# Designing a minibinder against a Microbulbifer nuclear transport factor 2 family protein

The target is a nuclear transport factor 2 family protein from Microbulbifer: MEALLQRLQQLYSDFMTIEPQSMAAIYAEDVLFRDPVHEMRGLPALQAYFEGISTNLISCEFNFEEIIEKGGRVALWWEMHYRHPRLNGGRSLSLRGNSRLHLDLLSDRVIFHEDYYDLGAMVYERIPLLGSTVRFVKSGLMRGGHNTSGYKNRNEVGVKQ

Starting binder: NEELEAAEEILEDLLEEIEDLIEFMEDFHENEKKIFEEALNDGEITEEEKESIESRFTFLEEVYEEVMEILEGLREEVEGLYEEVQEKKQ

Modelled complex:
Amino acid sequence: MEALLQRLQQLYSDFMTIEPQSMAAIYAEDVLFRDPVHEMRGLPALQAYFEGISTNLISCEFNFEEIIEKGGRVALWWEMHYRHPRLNGGRSLSLRGNSRLHLDLLSDRVIFHEDYYDLGAMVYERIPLLGSTVRFVKSGLMRGGHNTSGYKNRNEVGVKQ
Amino acid sequence: NEELEAAEEILEDLLEEIEDLIEFMEDFHENEKKIFEEALNDGEITEEEKESIESRFTFLEEVYEEVMEILEGLREEVEGLYEEVQEKKQ
Repeated sequence: MEALLQRLQQLYSDFMTIEPQSMAAIYAEDVLFRDPVHEMRGLPALQAYFEGISTNLISCEFNFEEIIEKGGRVALWWEMHYRHPRLNGGRSLSLRGNSRLHLDLLSDRVIFHEDYYDLGAMVYERIPLLGSTVRFVKSGLMRGGHNTSGYKNRNEVGVKQ
Repeated sequence: NEELEAAEEILEDLLEEIEDLIEFMEDFHENEKKIFEEALNDGEITEEEKESIESRFTFLEEVYEEVMEILEGLREEVEGLYEEVQEKKQ
């Protein structure tokens, strides 16, 4: 039980270089995995999914904040620190989430793994900021044009006096 | 003139970030299609699991379409403002 959780934490510490045998030592062959937008059954599918995630990242590090275990049921709270070439100019980002696990006591393996996290945080955080910046620039151009046009007209009239 | 150059720089940075987000979403969407197809090709899934997988992918498609519509609208607005700045600088 405790050794399994330590292996799980180590797997995530090495997420960018996950080995198939490391996953087999943690997950049951028929594991069920879910997250906000995915569901898959079987260790081969989960291996492919994790490999797909790591391939798209420059770096990925998980910090485990709290782990609660009771009777083969586990709740994990974590923070993922990652870098992606197309996000935030390649600078570090973070995503908080939690995981619910069911352990099979006979095999000492994870048979169910469900992740909870805010899928929209990666992009939706940026959209309101982009919109606000666009509105700021637009407002500035309207003020500048209005003031410049009115100012030029006043100067021409005043000179003729 | 300094104000127009500052606006131009801001708009160029906005356009770059919007385009990066669009490309990120397109790559993400393509990868999600592969994951979906592979999950359905597993002959050991139940009908209930199949329906759950299909429902999650439908939700993902709706999110993708909504986000892309917003990003493409922002790109068009930024491009229009950029053209205005270029005209005013002449």

All structures and outcomes here come from computation, not from experiment.

## Round 1: L to T at position 21, F to S at position 24

On the binder's first helix, L21 and F24 both lie against target V123, and F24 also reaches target H84, R86 and L87. The pair of substitutions is predicted to impair binding. No reliable pose emerges, but small polar side chains probably leave this patch poorly covered.

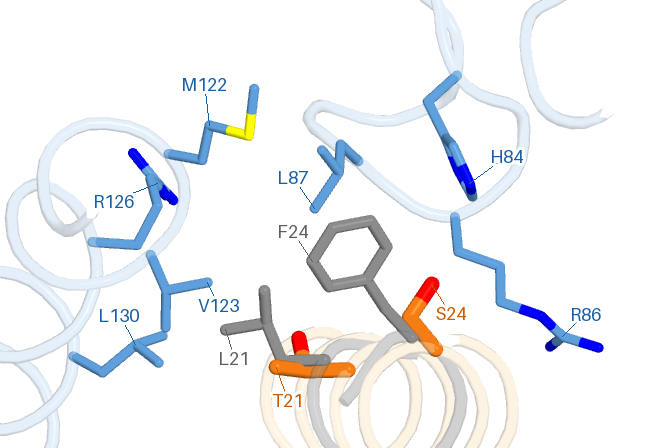
L to T at position 21 and F to S at position 24, overlaid on the earlier pose near target H84, R86, L87 and V123, with old side chains gray, new ones orange and target residues blue. Only one of the repeated predictions is pictured each time, with dashes for its possible hydrogen bonds; the description keeps to bonds found in a majority of the models.

## Round 2: E to Y at position 17, E to N at position 32, V to W at position 78

Binder E17 forms a salt bridge with target R126, E32 hydrogen-bonds to target H38, and V78 grazes target V134. This variant is predicted to destabilize the complex. Its placement is uncertain, and either lost polar contacts or the bulky tryptophan could be responsible.

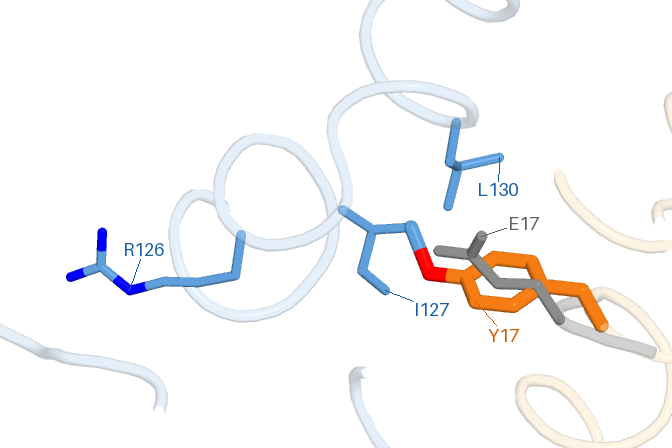
E to Y at position 17, near target R126, I127 and L130.

## Round 3: L to A at position 14, L to I at position 40, K to L at position 89

Binder L14 rests on target L130, T133 and V134, while the other two positions have no steady partner. The substitutions are predicted to be harmless, and the start remains the reference. Alanine only brushes target L130, but binder I18 now meets that residue, perhaps compensating.

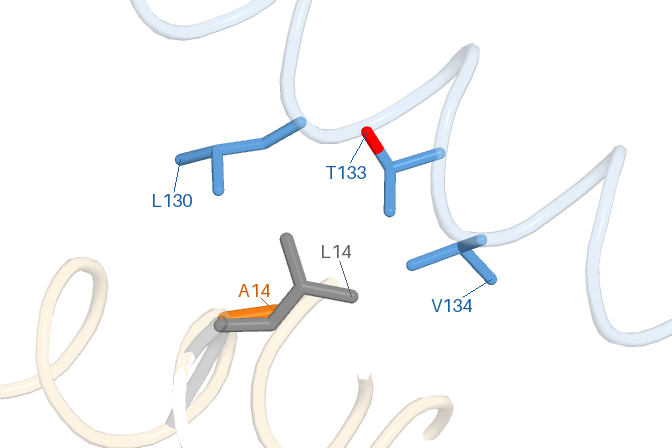
L to A at position 14, near target L130, T133 and V134.

## Round 4: R to L at position 56, E to G at position 77

On the binder's second helix, R56 pairs with target E39 and hydrogen-bonds to the backbone of target D35, while E77 pairs with target K138. Replacing both is predicted to weaken binding. The pose is unresolved, but neither new residue can form a salt bridge, and glycine may also loosen the helix.

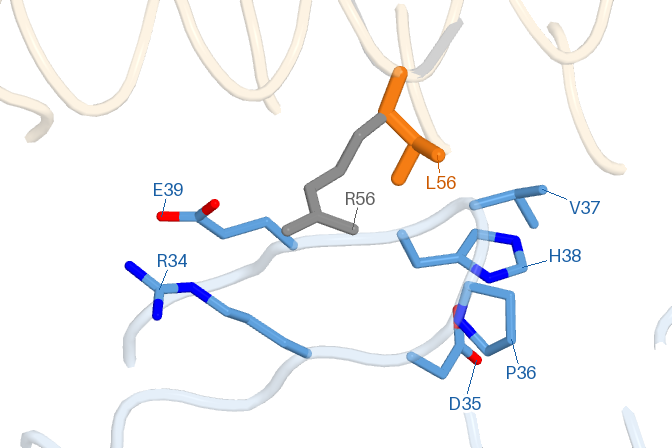
R to L at position 56, overlaid on the earlier pose beside target R34 through E39.

## Round 5: L to A at position 14, E to V at position 32

Binder L14 is again trimmed back from target L130, T133 and V134, while binder E32, the partner of target H38, becomes nonpolar. The combination is predicted to be harmful and yields no dependable pose. Since the alanine is tolerated in round 3, suspicion falls on the valine, whose side chain cannot hydrogen-bond.

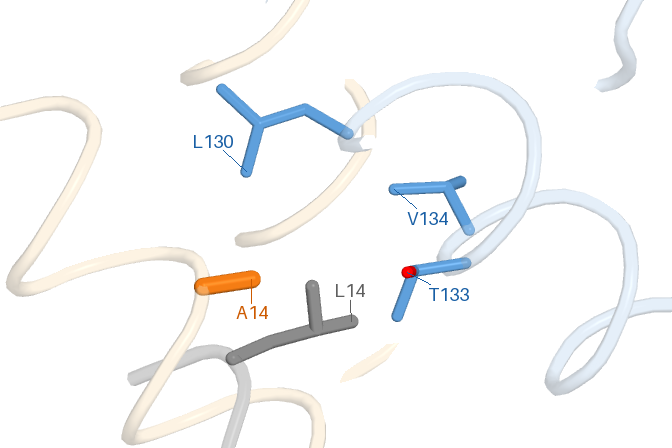
L to A at position 14, facing target L130, T133 and V134.

## Round 6: L to W at position 21, I to Y at position 35, A to Y at position 39

Binder L21 touches target V123, I35 sits against target H38 and Y49, and A39 skims target E39. Making all three aromatic is predicted to impair binding. Crowding is plausible, though there is no trustworthy pose to confirm it.

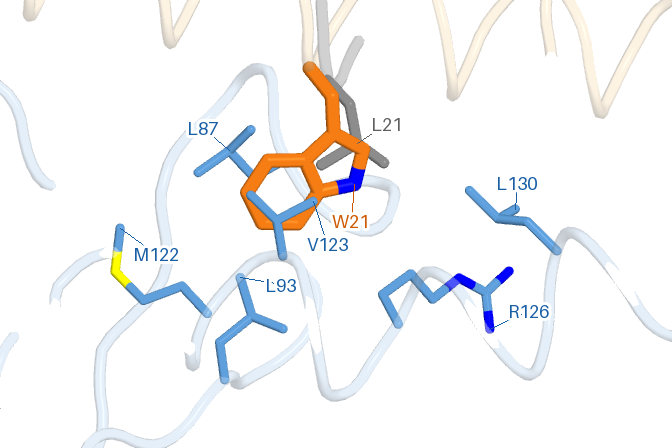
L to W at position 21, near target L87, V123 and L130.

## Round 7: L to I at position 21, V to F at position 63

Binder L21 leans on target V123, and V63, on the second helix, scarcely reaches target Y124. These substitutions are predicted to strengthen binding greatly, and the variant becomes the reference.

Binder F63 now lies against target L119, G120 and Y124, whereas I21 makes only glancing contacts. The ring probably fills space that valine leaves empty, although neither substitution is tested alone.

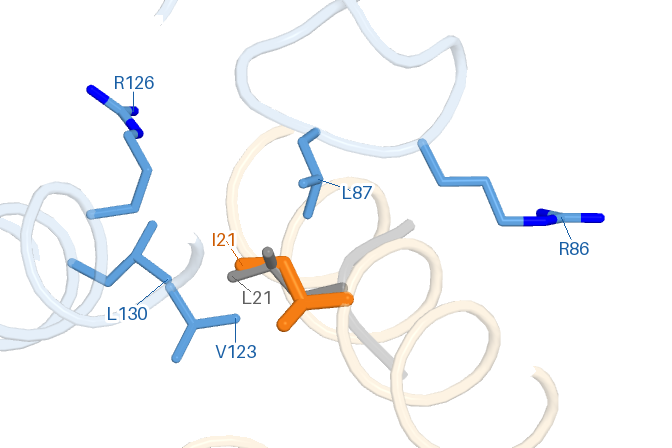
L to I at position 21, near target R86, L87, V123 and L130.

## Round 8: A to Y at position 7, F to H at position 36

On the binder's first helix, A7 just brushes target V137, and F36 has no lasting contact. The pair is predicted to improve binding and is carried forward. Binder Y7 spreads over target F136, V137, G140 and L141, while H36 remains without a partner. The tyrosine is the likelier contributor, since a glycine in a target helix leaves room for a ring.

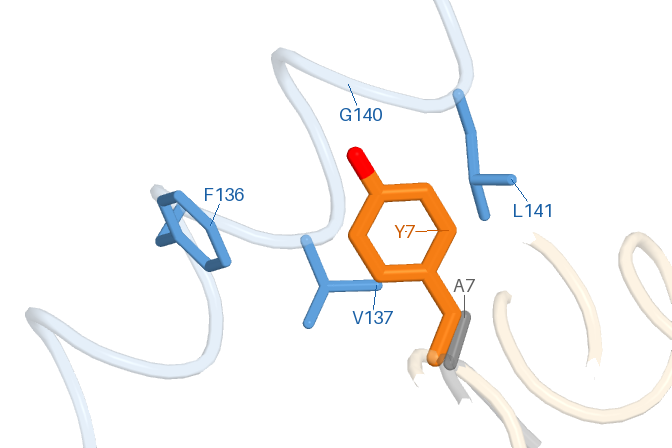
A to Y at position 7, near target F136, V137, G140 and L141.

## Round 9: E to A at position 23, E to D at position 66

Binder E23 makes a salt bridge with target R86, and E66 lightly touches target Y124. Predicted binding is essentially unchanged, so the reference stands. The alanine still contacts target R86, suggesting that this salt bridge is dispensable.

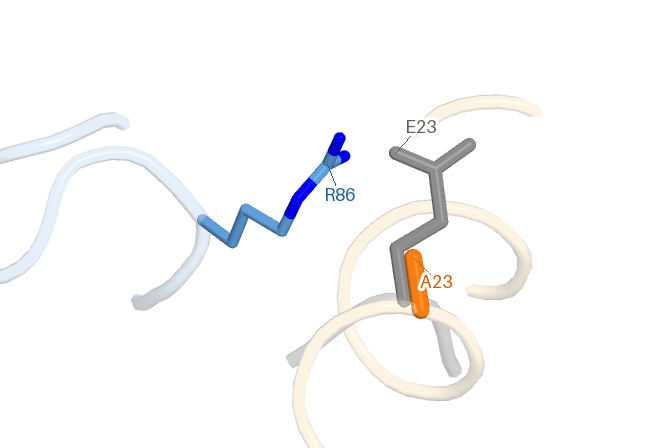
E to A at position 23, beside target R86.

## Round 10: D to E at position 27, E to D at position 66, I to Q at position 70

In the reference, binder D27 and E66 graze target R86 and Y124 respectively, and I70 rests on target I127. The set is predicted to stabilize the complex and becomes the new reference.

Binder D66 hydrogen-bonds to target Y124, Q70 stays against target I127, and E27 skims target N56. The hydrogen bond may help, but the same aspartate makes none in round 9, so it appears to depend on the accompanying substitutions.

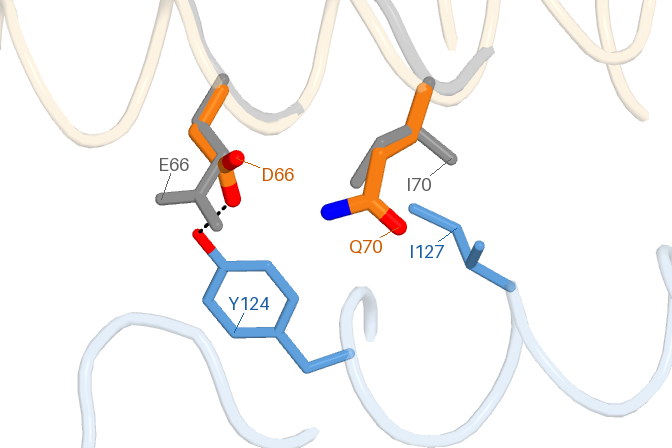
I to Q at position 70 and E to D at position 66, near target Y124 and I127.

## Round 11: E to K at position 9, I to L at position 45, I to A at position 53

Binder E9 has no stable partner, I45 in the loop just reaches target R41, and I53 lies on target E39. The substitutions are predicted to be neutral and are not kept. Binder L45 settles against target M40 and R41 while A53 withdraws from its partner, so gain and loss may cancel.

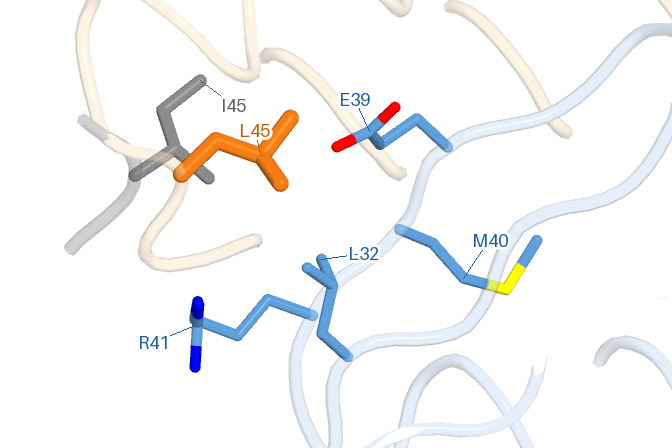
I to L at position 45, near target M40 and R41.

## Round 12: D to S at position 42, I to V at position 53, E to Y at position 84

Binder D42 brushes target R41 from the loop, I53 contacts target E39, and E84 meets target L141. Predicted binding hardly moves, and the reference holds. Binder V53 and Y84 keep the same partners, and S42 gains a hydrogen bond to the backbone of target R41, perhaps too exposed to add much.

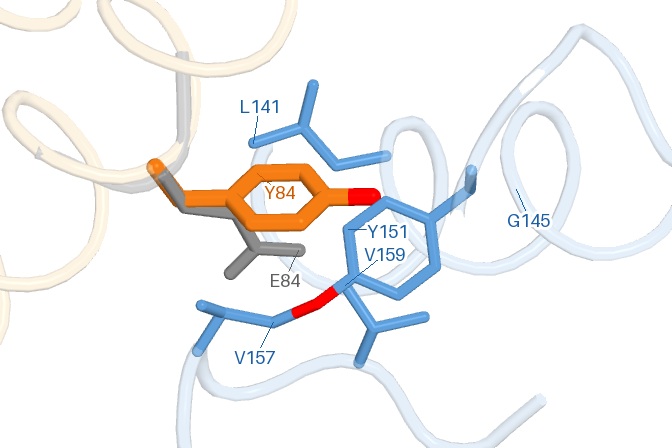
E to Y at position 84, near target L141 and G145.

## Round 13: I to L at position 10, L to Y at position 11, F to I at position 59

Binder I10 and L11 both press on target V137, and F59 on target V37. This variant is predicted to weaken binding severely. Each new residue keeps its partner, but binder Y7 loses target G140, and binder L14 loses target L130 and V134. The larger tyrosine may pry the first helix away, though the other substitutions could share the blame.

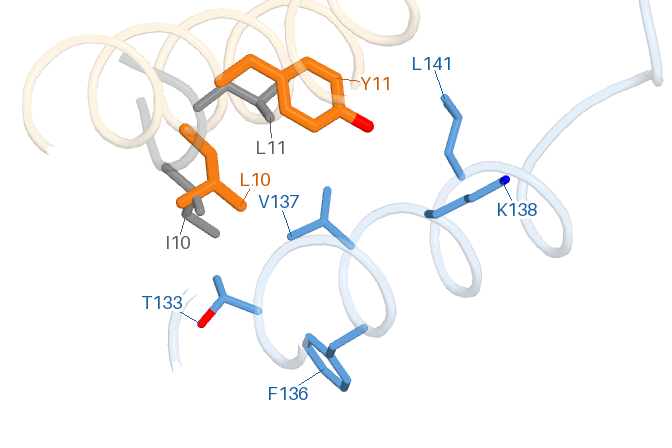
I to L at position 10 and L to Y at position 11, around target V137.

## Round 14: Y to N at position 7, R to N at position 56, F to D at position 59

Binder Y7 covers target V137, G140 and L141, R56 engages target D35 and E39, and F59 rests on target V37. The substitutions are predicted to be harmful. Binder N7 retains only target V137, N56 trades its polar contacts for a hydrogen bond to the backbone of target H38, and D59 has no steady contact. Lost nonpolar burial and the missing salt bridge are both plausible causes.

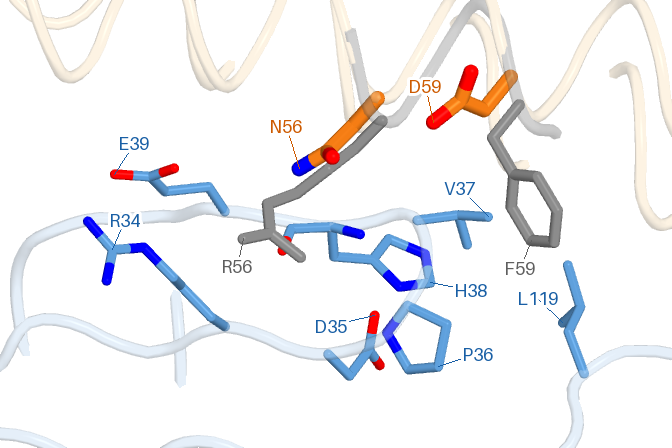
R to N at position 56 and F to D at position 59, beside target R34 through E39.

## Round 15: I to A at position 53, K to R at position 88

Binder I53 sits on target E39, and K88 grazes target L141 and G145. The pair is predicted to be harmless but is not adopted. The alanine keeps its partner, and the arginine lies against target L141 and hydrogen-bonds to its backbone. These contacts do not explain the lack of gain.

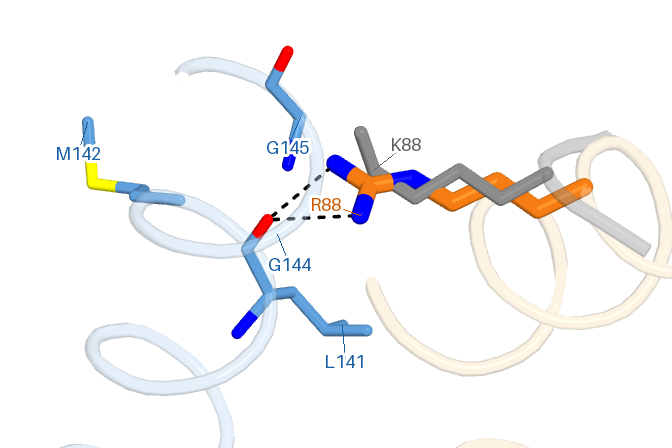
K to R at position 88, near target L141 and G145.

## The final design and what the target wants

The best design is the round 10 reference, predicted to bind far better than the start: NEELEAYEEILEDLLEEIEDIIEFMEEFHENEKKIHEEALNDGEITEEEKESIESRFTFLEEFYEDVMEQLEGLREEVEGLYEEVQEKKQ

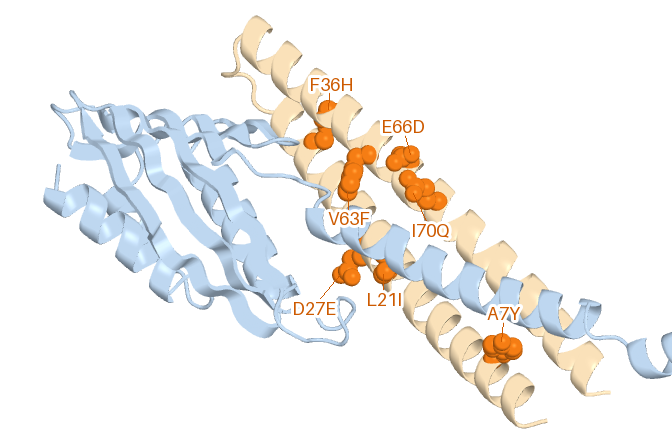
The final complex, with the target pale blue, the binder pale orange and side chains that differ from the start as orange spheres.

The predictions favor aromatic rings where small residues fall short of the target's nonpolar surface: binder F63 at target L119, G120 and Y124, and binder Y7 at target V137, G140 and L141. Around them, they favor keeping binder I10, L11, F24, I35 and F59, with a medium aliphatic residue at position 21. Because substitutions always come in groups, these assignments remain inferences.

The favored polar contacts join binder R56 to target D35 and E39, binder E32 to target H38, and possibly binder E17 and D66 to target R126 and Y124 respectively. Binder positions 23 and 53 appear tolerant, and extra contacts from the loop bring no evident gain. The predictions argue against shrinking the aromatic anchors to small polar residues, stripping the charge from positions 32 and 56, or placing large rings at the already packed positions 11, 21 and 35.